# Swapping side chains on a nanobody against a phage protein

The target was a phage protein, with this sequence: MKKYWVVEDHLGGGLYLMSENTSEKELEEVEDYCETCGDNDSIIGQFSNWKQLKKEMTDDEGWCPYSDEYLQSVFE

The starting nanobody, numbered sequentially along its chain, was: QLQLVESGGGLVQAGGSMRLSCAASGTSRVKLVGWHRQAPGKQRELVAKIYYQHTYYDDSVKGRFTISRDNTKNTVYLQMNSLKVEDTAVYYCAADISFRVRPYYWGQGTQVTVSS

Here is the predicted structure of the unmutated complex.
Amino acid sequence: MKKYWVVEDHLGGGLYLMSENTSEKELEEVEDYCETCGDNDSIIGQFSNWKQLKKEMTDDEGWCPYSDEYLQSVFE
Amino acid sequence: QLQLVESGGGLVQAGGSMRLSCAASGTSRVKLVGWHRQAPGKQRELVAKIYYQHTYYDDSVKGRFTISRDNTKNTVYLQMNSLKVEDTAVYYCAADISFRVRPYYWGQGTQVTVSS
Repeated sequence: MKKYWVVEDHLGGGLYLMSENTSEKELEEVEDYCETCGDNDSIIGQFSNWKQLKKEMTDDEGWCPYSDEYLQSVFE
Repeated sequence: QLQLVESGGGLVQAGGSMRLSCAASGTSRVKLVGWHRQAPGKQRELVAKIYYQHTYYDDSVKGRFTISRDNTKNTVYLQMNSLKVEDTAVYYCAADISFRVRPYYWGQGTQVTVSS
């Protein structure tokens, strides 16, 4: 099953995908990228589908900041 | 080492307003912050959470409480309006580094007392 890197935009722009073939160097640049805001994008992990991503982004109380519809749309 | 310091609690009359603050020192990568409360004889309950711009509120406080953050001060706020006697509790700030990973960092709590 094909996997994607899921990354969160530090400016509140949501989630985006990067290819599983993304180089280690490019991944480092994601986390070092925004010097002016004092923050950087966050690599969430590698996932094949929205259900795997939801499991990672659901806290101990069962809250997920993103809707199922949104998470599905990330993988479309 | 991450430390959380709550402030802003106290005594307030029902219908009044109060703002709690949770100042975080240490790491800058705390993304998930929440407010919890524990009334006497009850279990601690989640009141509100913030993750970037996404917020969650318990139904009992929705429309009355607002959680917000100021990244320049590494501080999260809980604005409490239209306070009820039922809101009386010790309020705790908690921060998680990730959604599933412990430890969660907790403050020592601040007492909020709402009198009729």

All structures and binding outcomes here were predicted by computer, not measured.

1. R102K left the score about level with the starting design. In the binder's CDR3 loop, Arg102 had formed a salt bridge with the target's Asp60. Lysine preserved the positive charge, but the variant could not be placed reliably on the target, and the swap was dropped.

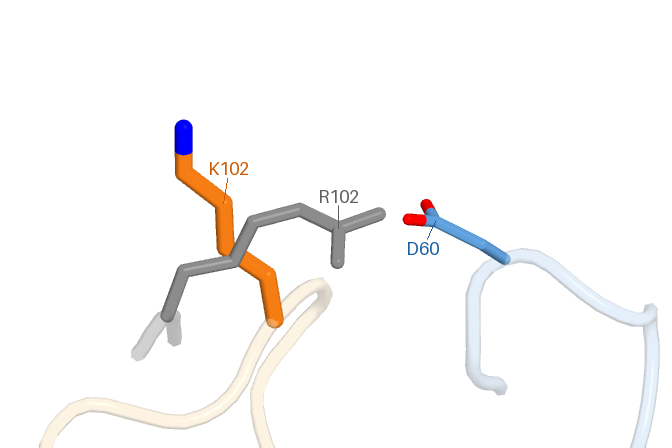
R102K beside target Asp60, with the old side chain gray, the new one orange and target residues blue. Each close-up shows one of several predicted models, with close polar atoms joined by dashes; a bond that most other predictions lack is treated as absent in the text.

2. Y56R was superior by the score and became the best design so far. Both side chains at this CDR2 position rested against target Trp63, while binder Leu32 lost its contact with that ring. The contacts did not explain the gain, though a positive charge may have suited the acidic surroundings.

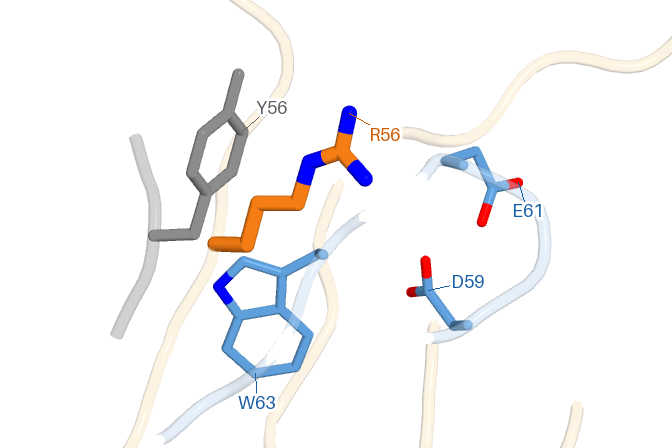
Y56R with target Asp59, Glu61 and Trp63.

3. V30P+Y51D+Y52A+F99L scored as far inferior. The swaps removed three binder rings: Tyr51 and Tyr52, which had hydrogen-bonded to target Glu8 and Ser42 respectively, and Phe99, which had lain against target Met57 and Pro65. Losing so much packing surface probably hurt, but no dependable pose emerged to confirm it.

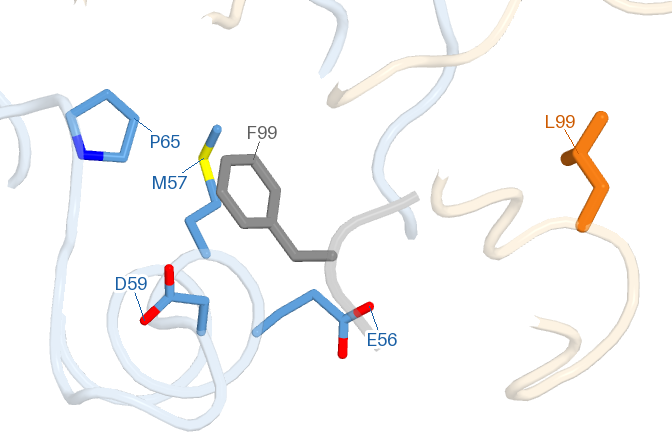
F99L near target Met57 and Pro65, with the variant laid onto the earlier pose.

4. R29I+Y52L+H54Q+R102E was inferior by the score. Binder Arg29 and Arg102 had paired with target Glu31 and Asp60, and the rings of binder Tyr52 and His54 had supplied packing and hydrogen bonds. The new arrangement was uncertain, but shedding positive charge against an acidic target was one plausible cost.

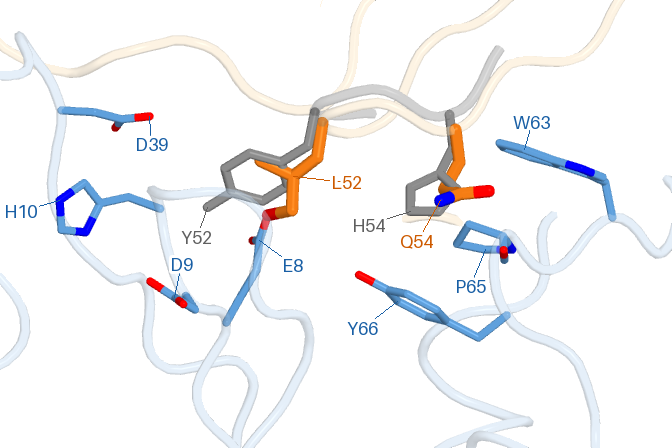
Y52L+H54Q with target Glu8, His10, Trp63, Pro65 and Tyr66.

5. V30F+D96L+R102K+P103E proved far superior by the score, and all four swaps joined Y56R in the best design so far. Binder Lys102 hydrogen-bonded to the backbone of target Glu56, replacing the bridge to Asp60, while the other three positions made no lasting target contact before or after. In CDR1, Arg29 gained packing against target Tyr33 and Lys31 gained hydrogen bonds to target Asn40, although binder Arg100 let go of target Glu56. The loops may have settled differently, but no single swap could be credited.

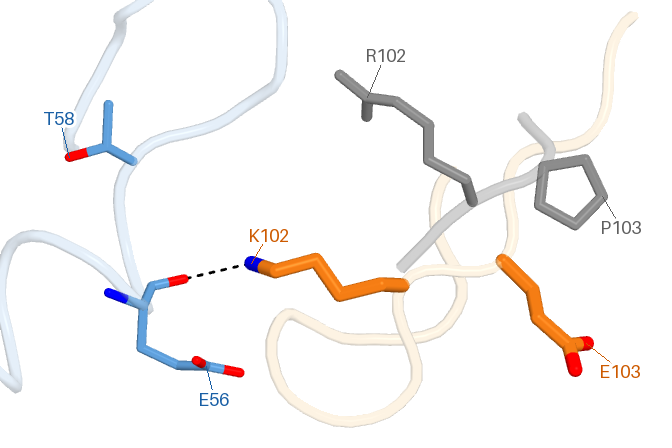
R102K+P103E near target Glu56 and Thr58, with the old binder laid onto the new pose.

6. K102E made the design far inferior by the score. The binder's lysine had donated a hydrogen bond to the backbone of target Glu56, whereas glutamate found no stable partner. Its side chain could not donate that bond and was probably repelled by nearby acids.

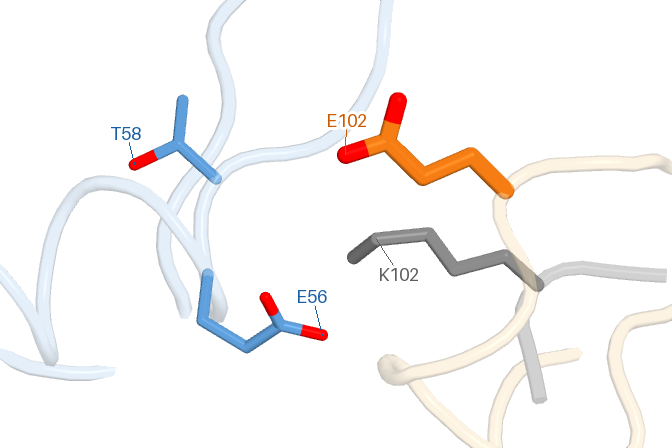
K102E with target Glu56 and Thr58.

7. With F99L alone, the score was far inferior. Leucine in CDR3 still reached target Met57 and Pro65 and added Asp59, but binder Lys31 and Tyr52 lost their hydrogen bonds to target Asn40. The flat phenylalanine ring may have seated the nanobody in a way that supported those other loops.

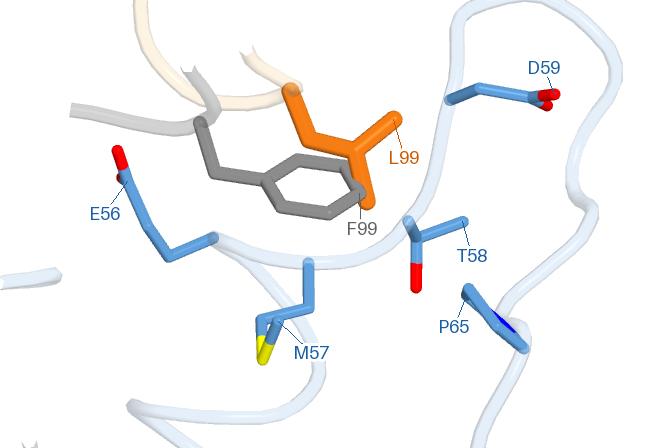
F99L with target Met57, Asp59 and Pro65.

8. F99P came out far inferior by the score. Proline only grazed target Met57 and no longer reached Pro65, while binder Lys31 and Tyr52 each lost a hydrogen bond to target Asn40. Its small, rigid ring probably could not fill the space phenylalanine had occupied.

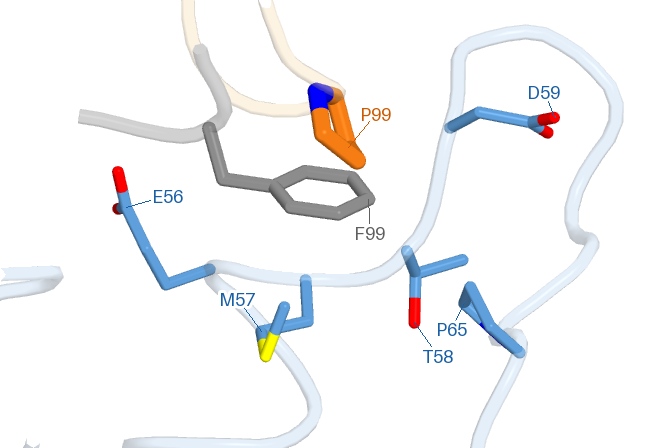
F99P with target Met57, Thr58 and Pro65.

9. L32P+Q53N+F99W+Y104V was far inferior by the score. Binder Leu32, Phe99 and Tyr104 had leaned on target Trp63, Met57 and Asp60 respectively, while binder Gln53 made only glancing contact. Proline may have strained the backbone, or tryptophan may have been too bulky, but there was no trustworthy pose to check.

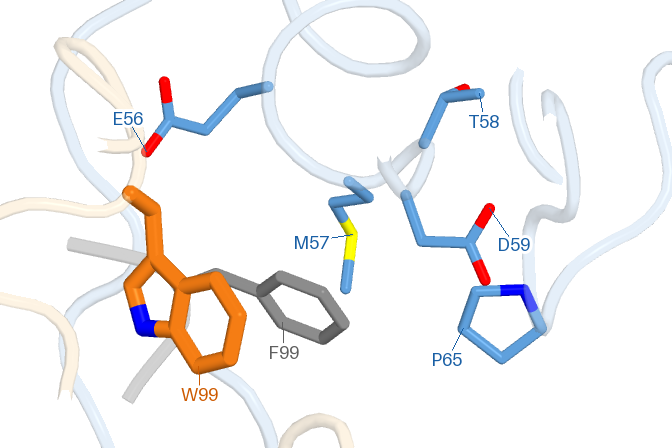
F99W with target Met57, Asp59 and Pro65.

10. The score rated F30V+R56Y+F99I+E103T far inferior. Binder Ile99 kept target Met57 but missed Pro65, and the CDR1 contacts with target Tyr33 and Asn40 disappeared. Binder Tyr56 still met target Trp63, and positions 30 and 103 remained without steady partners. Either losing the ring at 99 or undoing earlier swaps could have contributed.

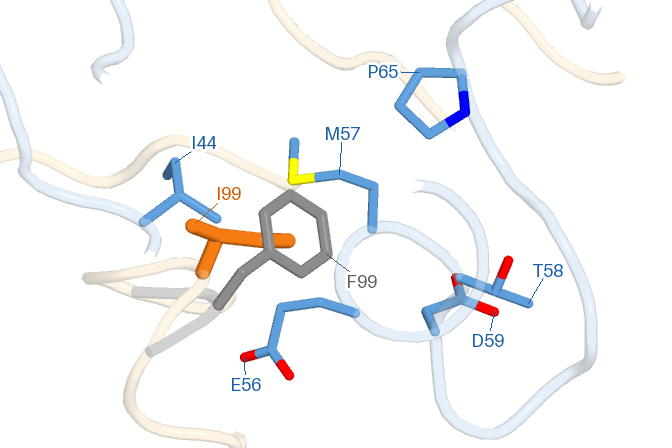
F99I with target Ile44, Met57 and Pro65.

11. Y52V+R56G+R100Y+Y104F also scored as far inferior. Binder Tyr52 had covered target Glu8, His10 and Ser42, and binder Arg56 and Arg100 had lain along target Trp63 and the Ile43 and Ile44 pair. Valine and glycine offered much less surface to CDR2, a possible cause, although the variant's placement was unresolved.

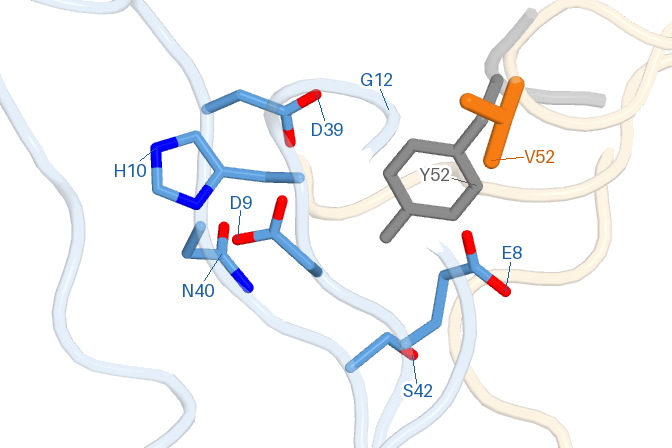
Y52V with target Glu8, His10, Asn40 and Ser42.

12. K49R+Y51F+Y52W+Q53G gave a far inferior score. With these CDR2 swaps, the nanobody adopted a different pose. Binder Phe51 lacked tyrosine's hydroxyl and its bond to target Glu8, and binder Trp52 sat over target Ile44, Glu56 and Met57. Binder Arg49 bridged to target Asp60 as well as Asp59 and Glu61, so extra charge pairing did not ensure a better design.

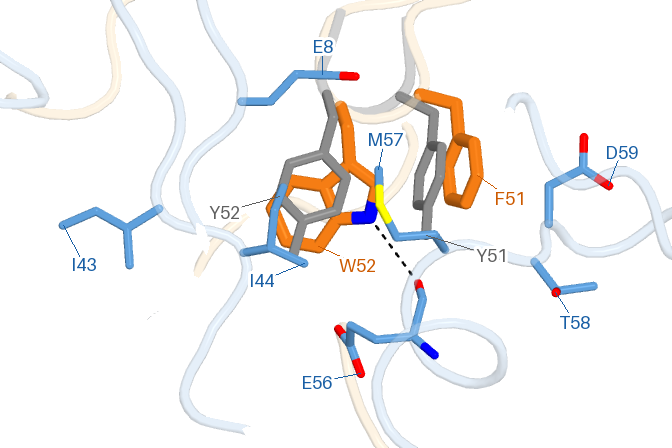
Y52W+Y51F near target Glu8, Ile44, Glu56 and Met57, with the old binder laid onto the new pose.

13. R100W was far inferior by the score. The CDR3 arginine had packed against target Ile43 and Ile44, which tryptophan merely brushed, and the binder's framework His36 lost its hydrogen bond to target Glu61. A long, flexible side chain seemed to fit this hydrophobic spot better than a broad, stiff one.

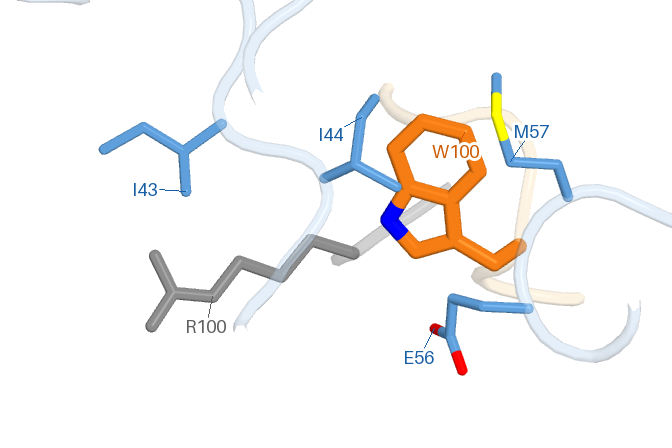
R100W near target Ile43 and Ile44, with the old binder laid onto the new pose.

14. For Y52A+R56Y+F99P+Y104R, the score was far inferior. Binder Ala52 kept none of tyrosine's contacts, binder Pro99 missed target Pro65, and CDR1 released target Tyr33 and Asn40. New salt bridges from binder Arg104 to target Asp59, Asp60 and Glu61 apparently could not compensate.

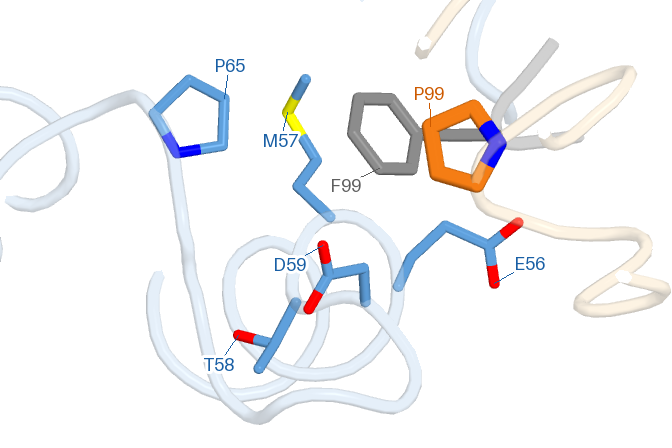
F99P with target Glu56, Met57 and Pro65.

15. K102R scored about the same as the best design so far, so lysine stayed. Arginine kept the bond to the backbone of target Glu56, added one to that of Thr58 and paired with Asp60. Alongside the glutamate result, this suggested that a positive hydrogen-bond donor mattered more here than additional contacts.

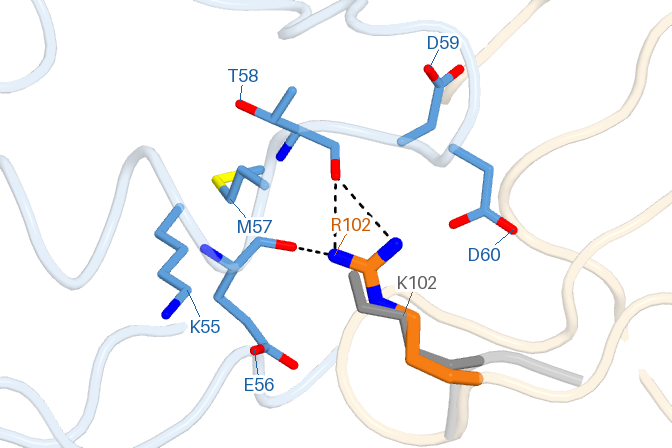
K102R with target Glu56, Thr58 and Asp60.

16. R29Y+K31R+F99L+R100V was inferior by the score. Binder Arg31 preserved the salt bridge to target Asp39, and binder Tyr29 packed there instead of on target Tyr33. Binder Val100 held target Ile44 but not Ile43, and binder Tyr51 lost target Met57. F99L had been costly alone and was a likely contributor.

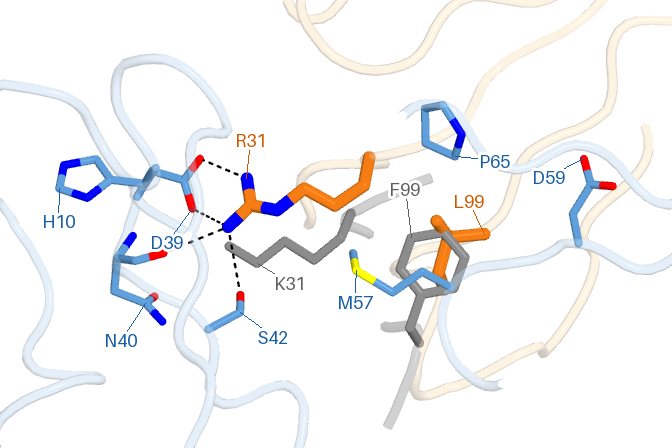
F99L+K31R with target Asp39, Asn40, Ser42, Met57 and Pro65.

17. K49P+H54M+F99I+K102Y turned out far inferior by the score. Binder Lys49 had bridged to target Asp59 and Glu61, and binder His54 had hydrogen-bonded to target Tyr66 and the Pro65 backbone. Both were removed along with the ring at 99 and the charge at 102, and no reliable pose remained to separate the effects.

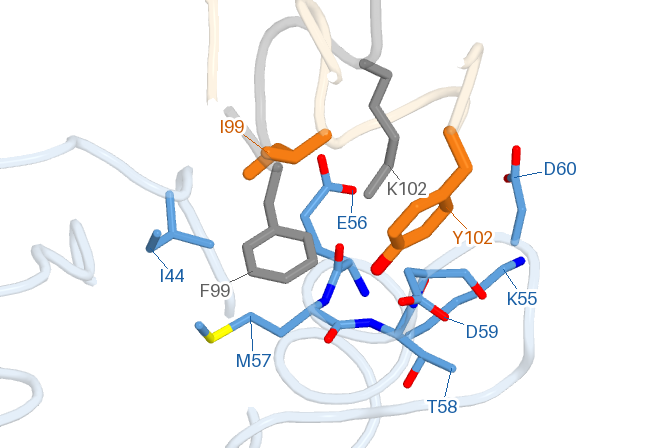
F99I+K102Y near target Glu56, Met57 and Asp60, with the variant laid onto the earlier pose.

18. By the score, L32Y was far inferior. The CDR1 tyrosine kept leucine's contact with target Trp63, reached Pro65 and hydrogen-bonded to the Met57 backbone. However, binder Tyr52 lost target Asn40 and Ser42, and binder His36 lost target Glu61. Making room for the larger ring may have displaced these other contacts.

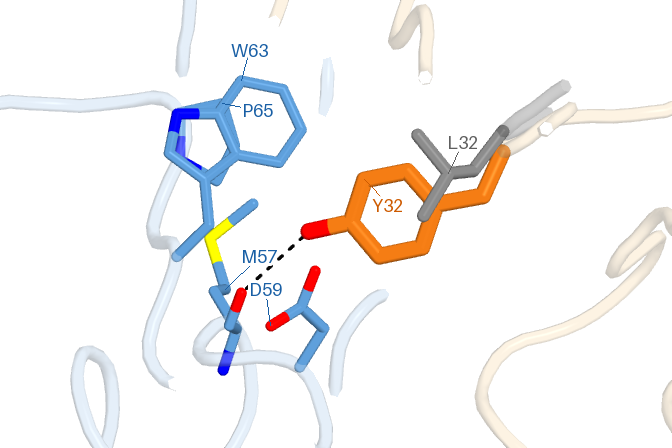
L32Y with target Met57, Trp63 and Pro65.

19. Y51I+Q53Y+R56M+F99L received a far inferior score. Binder Tyr51 had bonded to target Glu8 while nestling among Met57, Trp63 and Pro65, a dual role that isoleucine's side chain could not fill. The variant also gave up the charge at 56 and the ring at 99, and its pose was too uncertain to assign blame.

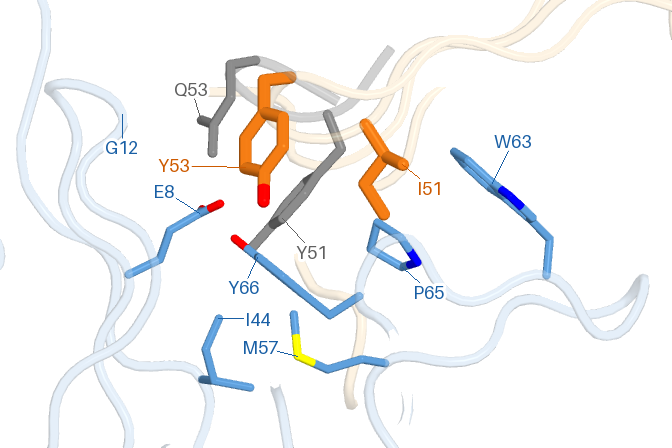
Y51I+Q53Y with target Glu8, Gly12, Met57, Trp63 and Tyr66.

The best design overall was variant 5, carrying V30F+Y56R+D96L+R102K+P103E. It was far superior to the start by the score, and its interface was predicted with moderate confidence.

Its sequence was: QLQLVESGGGLVQAGGSMRLSCAASGTSRFKLVGWHRQAPGKQRELVAKIYYQHTRYDDSVKGRFTISRDNTKNTVYLQMNSLKVEDTAVYYCAALISFRVKEYYWGQGTQVTVSS

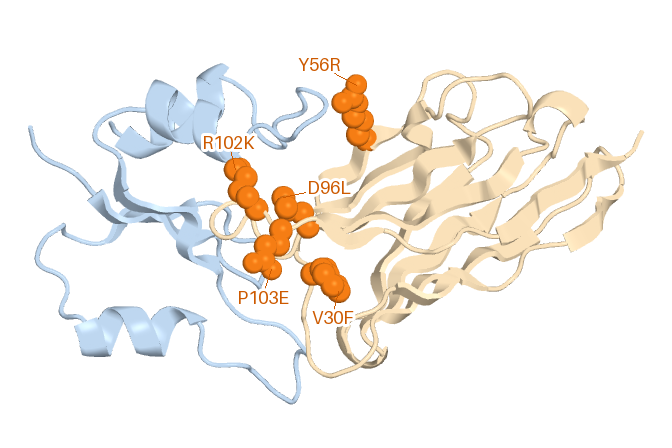
The whole final complex, with the target pale blue, the binder pale orange and side chains that differ from the start as orange spheres.

The predictions favored a binder that covered the target's Met57, Trp63 and Pro65 with closely fitting side chains. On the binder, that meant phenylalanine at 99 and leucine rather than tyrosine at 32, both supported by single swaps. Binder Tyr51 and His54 added rings that could also hydrogen-bond, as did Tyr52 beside target Glu8 and Asn40, although these three were only changed in combinations.

Around that core, the predictions favored positive binder residues: Lys31 by target Asp39 and Asn40, Lys49 by target Asp59 and Glu61, Arg56 on target Trp63, Arg100 along target Ile43 and Ile44, and lysine or arginine at 102 by the target's Glu56 backbone. Binder Phe30, Leu96 and Glu103 belonged to the large gain as a group, despite making no steady contact. The changes to avoid were an acid at 102, bulky rings at 32 or 100, and loss of the rings at 51, 52 or 99, even when the variant made new contacts elsewhere.